# Mutating a minibinder against a SnoaL-like protein

The target is a SnoaL-like domain-containing protein from Bacteroidota.

Target sequence: MRITSFPTLALALLMLFACNQGKDAENKMEKNEGLEIAKKELLISTVETYIKGIKERDFSIIPYAEKVTMRTPFTKNGTKIQLKGKEALFNEWWKPLLLTPNAKEVVFKVTDYYFNESLTSIVVESVVTDYNAEPPAIVYVAERFTLNEAGEIIDQINHIDVRDVLTPGWSEK

Starting binder sequence: NDSSAKVSFITYFLIGIRLRYIKYESGGKPPSKEEIEDTAKKAKKYFDLSDKQVEKLIKFFLENQ

Co-folded model of the target and the binder:
Amino acid sequence: MRITSFPTLALALLMLFACNQGKDAENKMEKNEGLEIAKKELLISTVETYIKGIKERDFSIIPYAEKVTMRTPFTKNGTKIQLKGKEALFNEWWKPLLLTPNAKEVVFKVTDYYFNESLTSIVVESVVTDYNAEPPAIVYVAERFTLNEAGEIIDQINHIDVRDVLTPGWSEK
Amino acid sequence: NDSSAKVSFITYFLIGIRLRYIKYESGGKPPSKEEIEDTAKKAKKYFDLSDKQVEKLIKFFLENQ
Repeated sequence: MRITSFPTLALALLMLFACNQGKDAENKMEKNEGLEIAKKELLISTVETYIKGIKERDFSIIPYAEKVTMRTPFTKNGTKIQLKGKEALFNEWWKPLLLTPNAKEVVFKVTDYYFNESLTSIVVESVVTDYNAEPPAIVYVAERFTLNEAGEIIDQINHIDVRDVLTPGWSEK
Repeated sequence: NDSSAKVSFITYFLIGIRLRYIKYESGGKPPSKEEIEDTAKKAKKYFDLSDKQVEKLIKFFLENQ
């Protein structure tokens, strides 16, 4: 009499506890999925605005924070040069890019997006095809953007394959 | 100029990156005329440029420092 009642009740309580744990985990999972979607949409929207800035040649629409940093493809002693602040980004990267001739025949095509685990950064892979050249010149570009909670770009890393241009042997082939 | 001597956007851009490397290695000093000319002439073989295209590159970078 004593033994059969206790095991049955304990099993029923364990099953009720497990069921409640499953519902709480399911609700938390649905909330986390909604937050992840919103973070990815913000990252992608920021990249789309950046690309629009390139196409329209309008630096001012890009949501850079005032204290934004950029790591460039050019280096000093093997370390990428870091530009600090919107003024430096404009003067040392954007303005020279905007002054570069023959941009009309250049096609910029996004090929992929990659996100970090915390969904605070996005990498945009692109192929740049320059039809001013025969055959067309191709450069592979990867750019990483990190946002603050306000959706401003606080850091950018530009990866461009420039190794052959930056080394002493690049002109020798 | 015309299409026969046109220099591609990517060629201008990559040479500009090389000149920025030179600038920052020298402590931020703009590349000299000699450094610009040497860079453009060395790029001739790599980008398969004509002498006229090299002259365009040199002129552009001398004017836009």

Every structure and every effect on binding described here is a computed prediction, and none has been measured.

## Y46I

Y46, in the binder's second helix, rests against the target's D164 and W170. Is replacing it with isoleucine bad news for binding? No, the prediction is neither good nor bad, so the starting design remains the parent sequence.

I46 stays against W170 but no longer reaches D164. A smaller hydrophobic side chain seems to be enough beside this tryptophan.

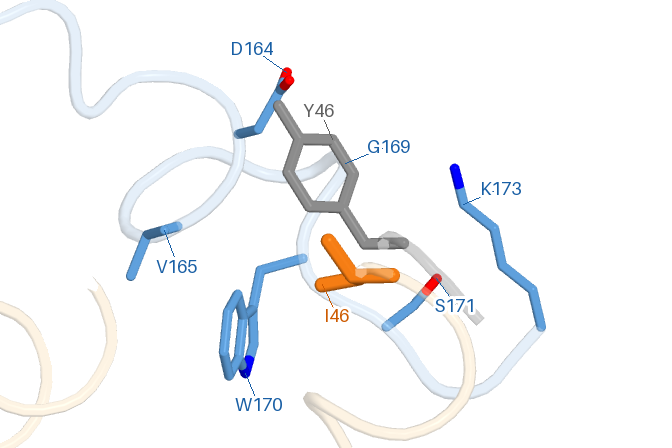
Y46I near the target's D164 and W170, with the old side chain in gray, the new one in orange and target residues in blue. These views use one predicted model apiece and draw its polar contacts as dashes; only those that persist from model to model count as bonds in the text.

## T39V

T39, also in the binder's second helix, only grazes the target's W170. Does valine here compromise binding? No, predicted binding is intact, though no better, and threonine stays.

V39 brushes W170 just as lightly. Trading a hydroxyl for a methyl preserves the side chain's shape, and probably matters little at the fringe of the interface.

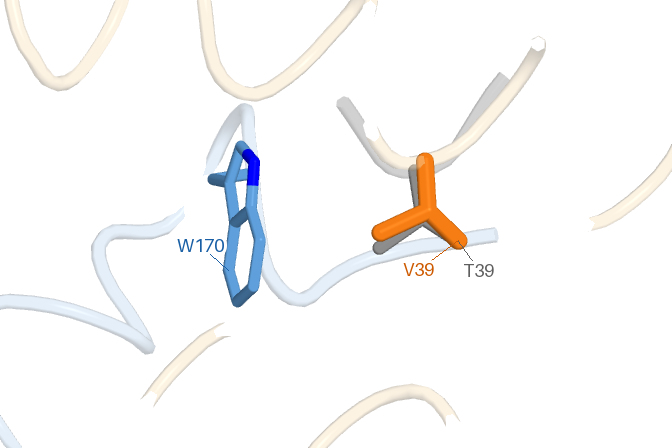
T39V beside the target's W170.

## F9R

F9, in the binder's first helix, nestles among the target's T100, N102, A103 and V106, while its backbone hydrogen-bonds to the target's D130. What is the binding outcome of arginine here? A large predicted reduction, and the mutation is dropped.

The variant cannot be placed reliably on the target, so its contacts are unknown. A long, charged side chain is plausibly a poor substitute for a flat ring beside alanine and valine.

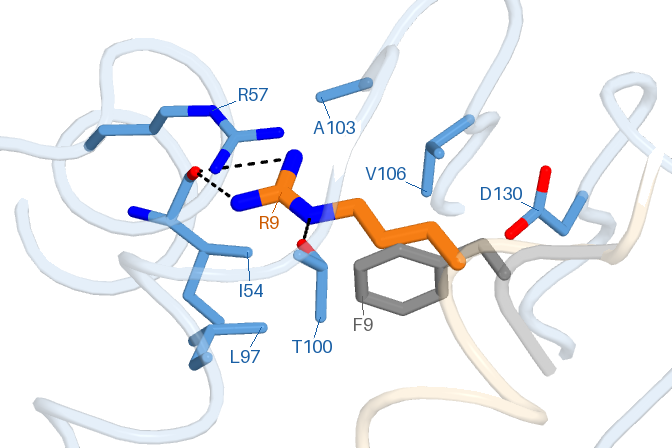
F9R with the target's L97, T100, A103, V106 and D130.

## F9L

Leucine offers a hydrophobic, non-aromatic replacement for the binder's F9 in the same niche between the target's T100 and V106. Does this variant retain, exceed or fall short of the parent's binding? It is predicted to fall far short, and F9 is kept.

Again no dependable bound structure emerges. Since leucine brings no charge, charge alone is unlikely to explain the arginine result. The site appears to need the size or flatness of the ring.

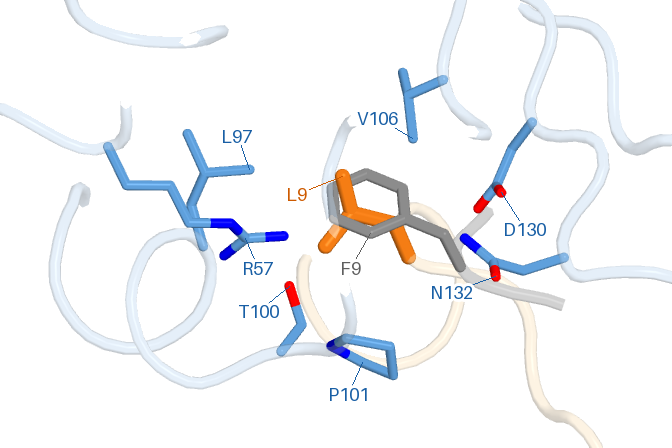
F9L with the target's L97, T100, V106 and D130.

## R20L

R20, further along the binder's first helix, lies against the target's F74 and E92 and hydrogen-bonds to the backbone of E92. Would leucine be bad news? Yes, very bad news for predicted binding, so arginine stays.

The modelled complex is too uncertain to read. Arginine can lay its hydrocarbon stem against a ring and still donate a hydrogen bond from its tip, whereas leucine offers only the nonpolar surface. That missing polar reach may account for the loss.

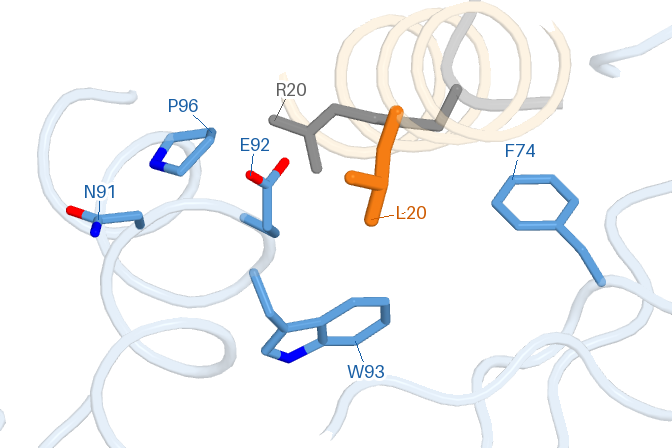
R20L with the target's F74, E92, W93 and P96.

## Y21R

The binder's next residue, Y21, leans on T75 and L166, both in target loops. Does arginine here compromise binding? No, binding is computed to be about the same, and the parent sequence is unchanged.

R21 gives up the tyrosine's packing and forms a hydrogen bond to the backbone of T75. The gain and the loss may roughly cancel, which suggests that this position does not require a ring.

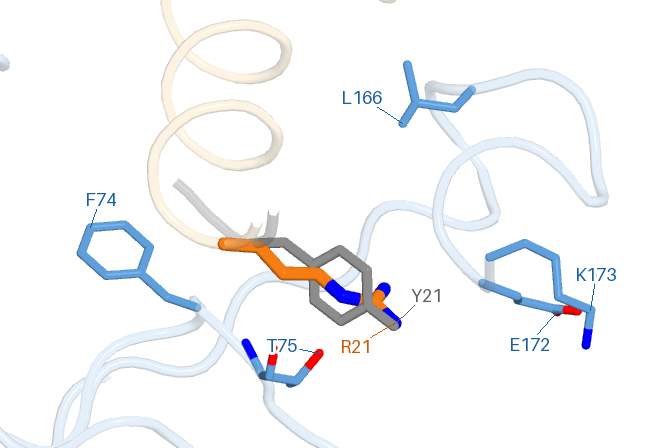
Y21R near the target's F74, T75 and L166.

## Y24K

Y24, in the binder's first helix, sits against the target's F74 and I81 and hydrogen-bonds to the target's E92. What happens to binding with lysine in its place? The prediction is a steep drop, and the variant is set aside.

No trustworthy binding position is found. Lysine could in principle pair with the glutamate, but its thin, charged side chain probably cannot cover the hydrophobic patch as a ring does.

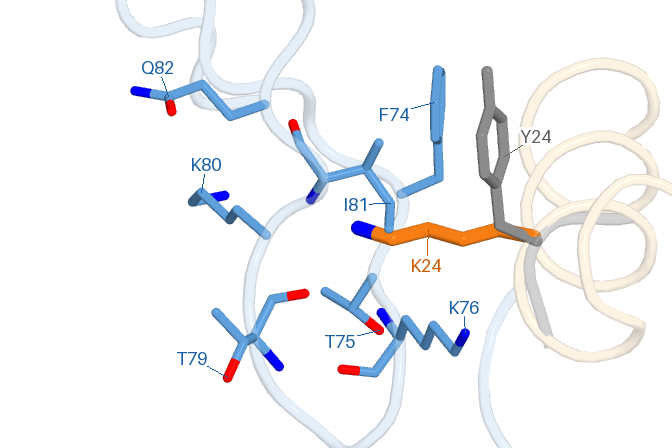
Y24K, with the variant laid onto the parent's pose, near the target's F74, K76 and I81.

## K42N

K42, in the binder's second helix, touches the target's S171. With asparagine here, does binding match, exceed or fall short of the parent's? It is expected to match it, and lysine remains.

The shorter N42 makes no lasting contact with the target. The touch on S171 therefore seems to contribute little.

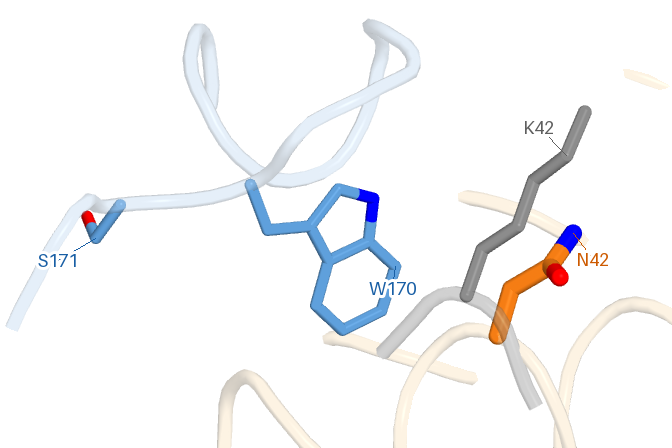
K42N near the target's W170 and S171.

## I10L

I10, in the binder's first helix, lies over the target's strand residues D130, A137, I138 and V139, and its backbone hydrogen-bonds to D130. Is moving the side chain's branch point, by switching to leucine, bad news? No, it makes no real difference to predicted binding, and I10 stays.

L10 loses I138 but keeps the other contacts, including the hydrogen bond. This surface seems less particular about shape than the niche around the binder's F9.

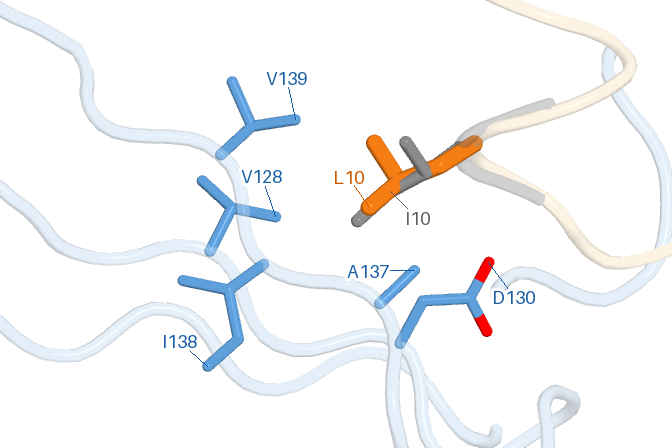
I10L over the target's D130, A137, I138 and V139.

## I10M

Methionine puts a longer, unbranched chain where the binder's I10 meets those same target strands. Does that compromise binding? No, modelled binding holds steady, and the parent sequence again carries on.

Like leucine, M10 keeps D130, A137 and V139 and lets go of I138. The likely requirement is a medium-sized hydrophobic side chain, with the backbone supplying the hydrogen bond in each case.

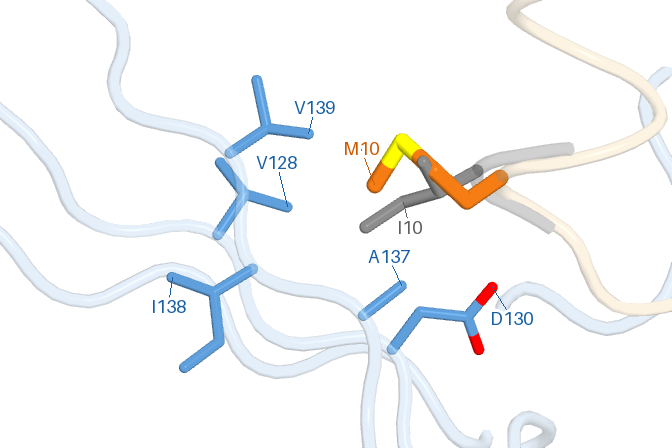
I10M over the target's D130, A137, I138 and V139.

## Y24F

Phenylalanine keeps the ring of the binder's Y24, which meets the target's F74 and I81, and removes the hydroxyl that bonds to the target's E92. What is the outcome for binding? No meaningful shift is predicted, so tyrosine is retained.

F24 settles against the target's I81, L83 and E92, without the hydrogen bond or the F74 contact. Elsewhere, the binder's F9 gains the target's L97 and the binder's I10 loses the target's I138. Taken with the lysine variant, this suggests that the ring matters more than the hydroxyl.

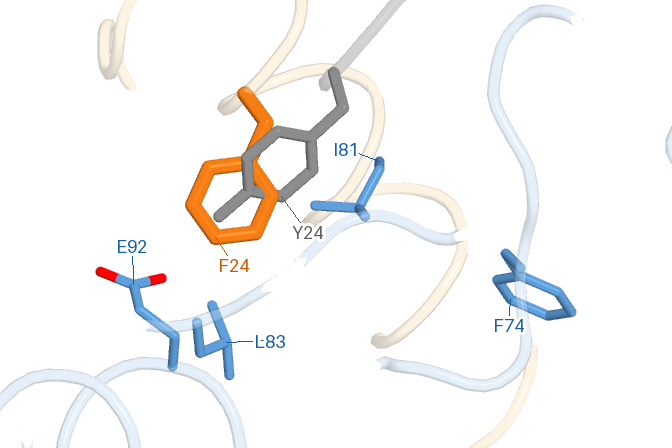
Y24F with the target's F74, I81, L83 and E92.

## F9N

Asparagine places a small polar amide where the binder's F9 contacts the target's T100, N102, A103 and V106. Does the variant retain, exceed or fall short of the parent's binding? By prediction it falls short by a wide margin, and it is discarded.

Its placement on the target is unreliable. Charged, aliphatic and polar replacements have now all fared alike, pointing to the aromatic ring as an anchor.

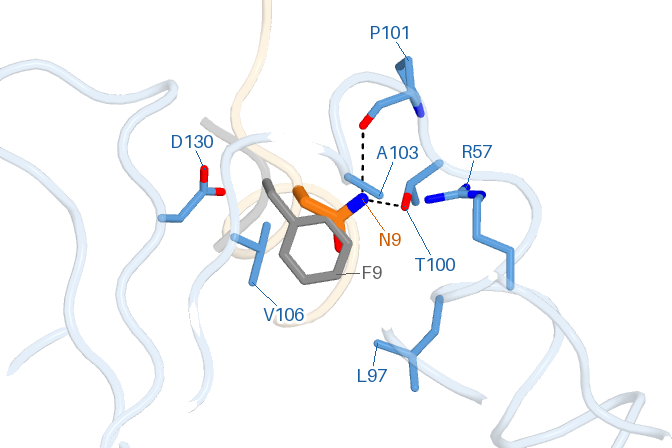
F9N with the target's L97, T100, A103, V106 and D130.

## S8P

S8, in the loop leading into the binder's first helix, hydrogen-bonds to the target's D130 and touches the target's N132. Is proline bad news here? No, it is good news: predicted binding improves, and the S8P variant becomes the parent sequence.

P8 gives up the hydrogen bond but fits against the target's N132 and A133, and the binder's K42 picks up a contact with the target's W170. Proline often suits the start of a helix. Besides adding nonpolar contact, it may stiffen the stretch that presents the binder's F9 and I10 to the target.

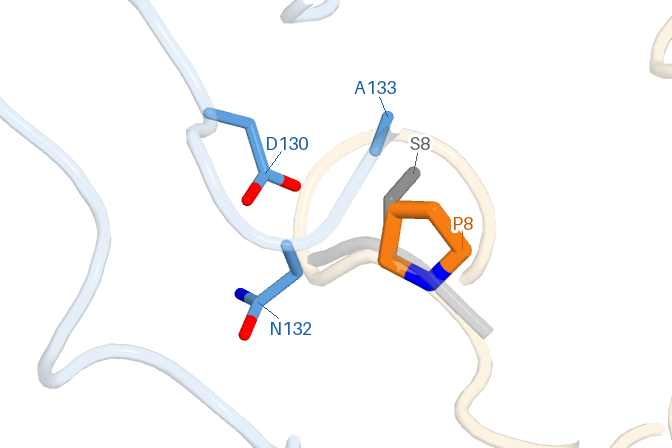
S8P with the target's D130, N132 and A133.

## Y21Q

In the new parent sequence, the binder's Y21 still rests on the target's T75 and L166. Does glutamine compromise binding? It doesn't; it is predicted to strengthen it, and S8P/Y21Q is carried forward as the parent sequence.

Q21 hydrogen-bonds to the backbones of both target residues and to the side chain of T75, while staying in contact with L166. The binder's R18 and Y46 also gain hydrogen bonds, to the backbones of the target's V165 and D164 respectively.

An amide can both donate and accept hydrogen bonds, which probably lets it bridge the two target loops. Arginine, tried before P8 was present, reached only T75.

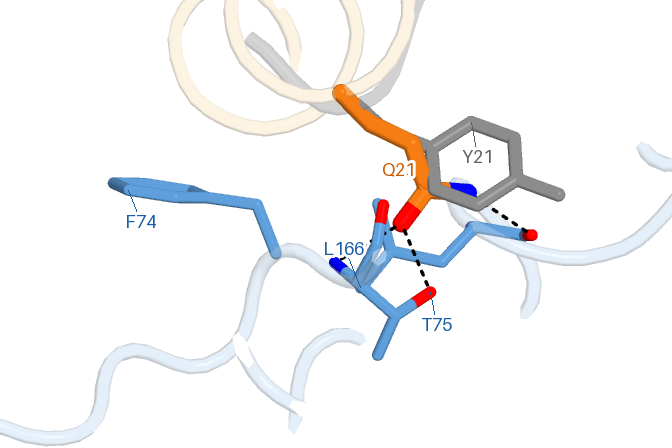
Y21Q with the target's F74, T75 and L166.

## R20Y

The binder's R20 now lies against the target's F74 and P96 and still bonds to the backbone of the target's E92. What does tyrosine do to binding? It causes a large computed reduction, so R20 stays.

Y20 contacts the target's F74, I81 and E92, but loses P96 and the backbone hydrogen bond. Its neighbors on the binder suffer too: I17 leaves the target's L166, R18 loses its bond to the target's V165, and Q21 loses its bond to the side chain of the target's T75.

The ring may nudge the helix out of place. Neither tyrosine nor leucine seems able to stand in for arginine's long reach to the target backbone.

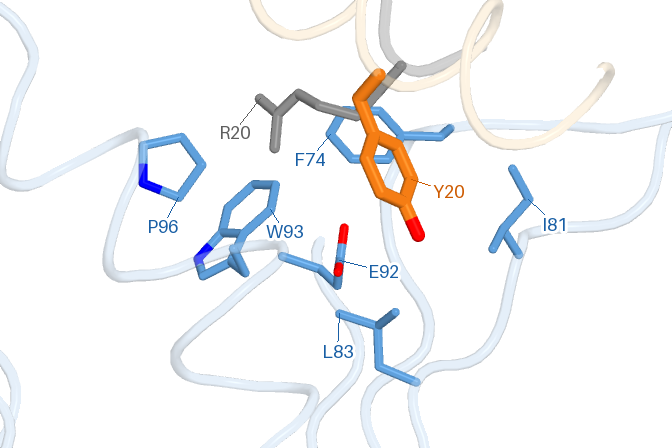
R20Y with the target's F74, I81, E92 and P96.

## Y46V

The binder's Y46 now touches the target's D164, V165 and W170 and hydrogen-bonds to the backbone of D164. Does a valine variant retain, exceed or fall short of the parent's binding? It is predicted to retain it, and with no gain, tyrosine is kept.

V46 holds on to W170 alone, while the binder's I17 and F47 gain contacts with the target's P73 and V165 respectively. As with isoleucine, modest hydrophobic contact with the tryptophan appears sufficient.

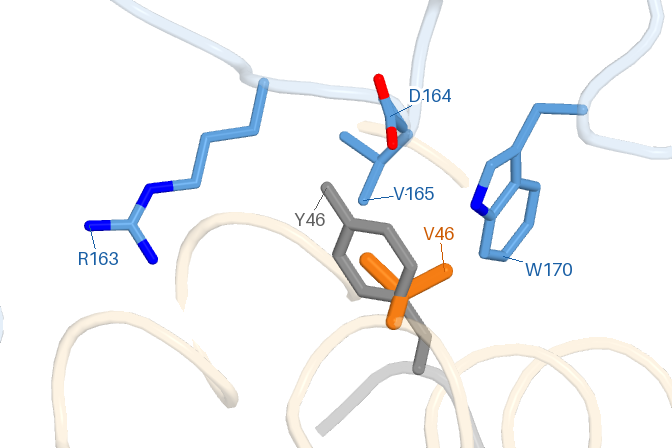
Y46V near the target's D164, V165 and W170.

## F60I

F60, in the binder's third helix, rests on the target's L99 and P101. Would isoleucine be bad news for binding? Yes, predicted binding weakens sharply, and the mutation is not kept.

The variant has no well-defined position on the target. Aromatic rings pair well with proline, and the shorter, branched isoleucine may be unable to reach P101 in the same way.

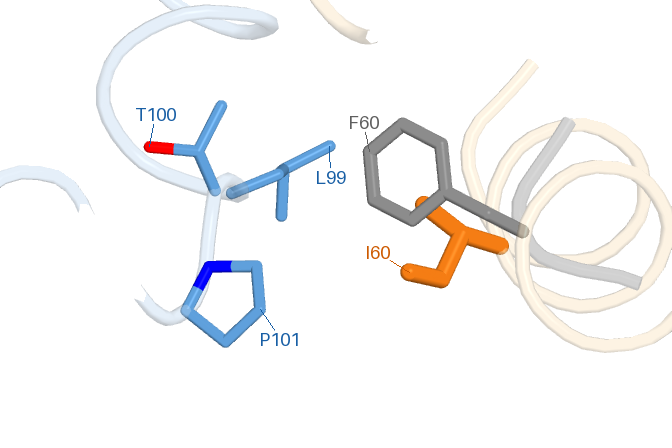
F60I near the target's L99, T100 and P101.

## F60L

Leucine, which branches farther from the backbone, now takes the place of the binder's F60 beside the target's L99 and P101. Does it compromise binding? Yes, modelled binding is severely compromised, and F60 remains.

L60 just skims L99 and misses P101. The binder's first helix changes its contacts as well: I17 trades the target's W93 for V162, L14 leaves the target's V162, and R18 loses its bond to the target's V165. Both replacements suggest that the ring at position 60 helps seat the whole binder.

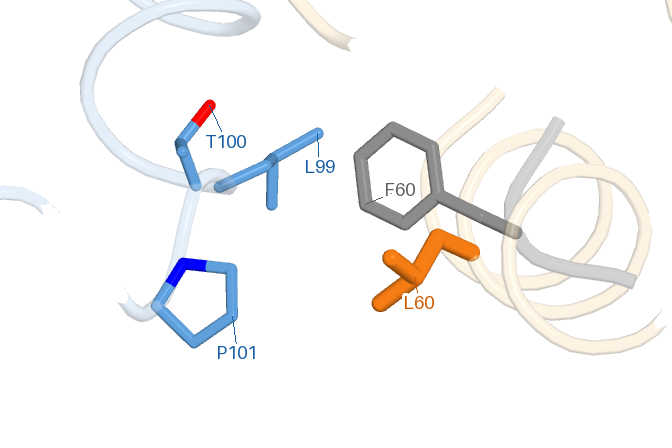
F60L near the target's L99, T100 and P101.

## What this target wants from a binder

The best design overall is S8P/Y21Q, with a confidently modelled interface and predicted binding far better than that of the starting design.

Final binder sequence: NDSSAKVPFITYFLIGIRLRQIKYESGGKPPSKEEIEDTAKKAKKYFDLSDKQVEKLIKFFLENQ

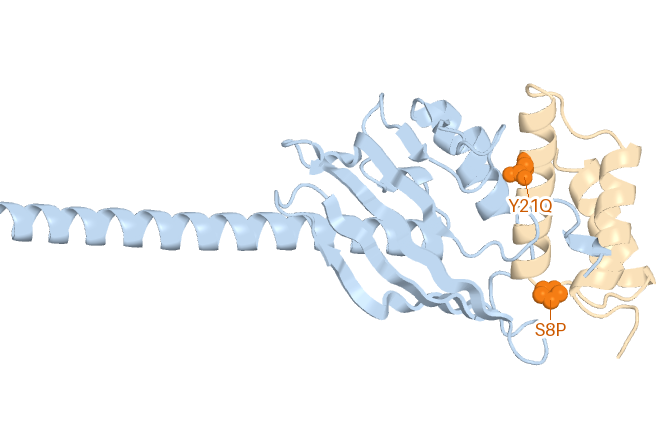
The whole final complex, with the target in pale blue, the binder in pale orange and the side chains changed by S8P/Y21Q as orange spheres.

The predictions favor a binder that leads with its first helix and keeps aromatic rings at key sites: phenylalanine at binder position 9 by the target's T100 and V106, tyrosine or phenylalanine at 24 by the target's I81, and phenylalanine at 60 on the target's L99 and P101. The binder's F13 and I17 also cover hydrophobic target residues around W93, though neither was mutated.

They also favor side chains that bond to the target's backbone, with arginine at binder position 20 reaching E92 and glutamine at 21 bridging T75 and L166. Proline is preferred over serine at binder position 8, just ahead of the helix.

There is more freedom at binder position 10, which accepts isoleucine, leucine or methionine, and at 46, where isoleucine or valine serves about as well as tyrosine. Positions 39 and 42 seem peripheral. What the predictions warn against is losing the ring at 9, 24 or 60, even to another hydrophobic residue at 9 or 60, and replacing R20 with leucine or tyrosine.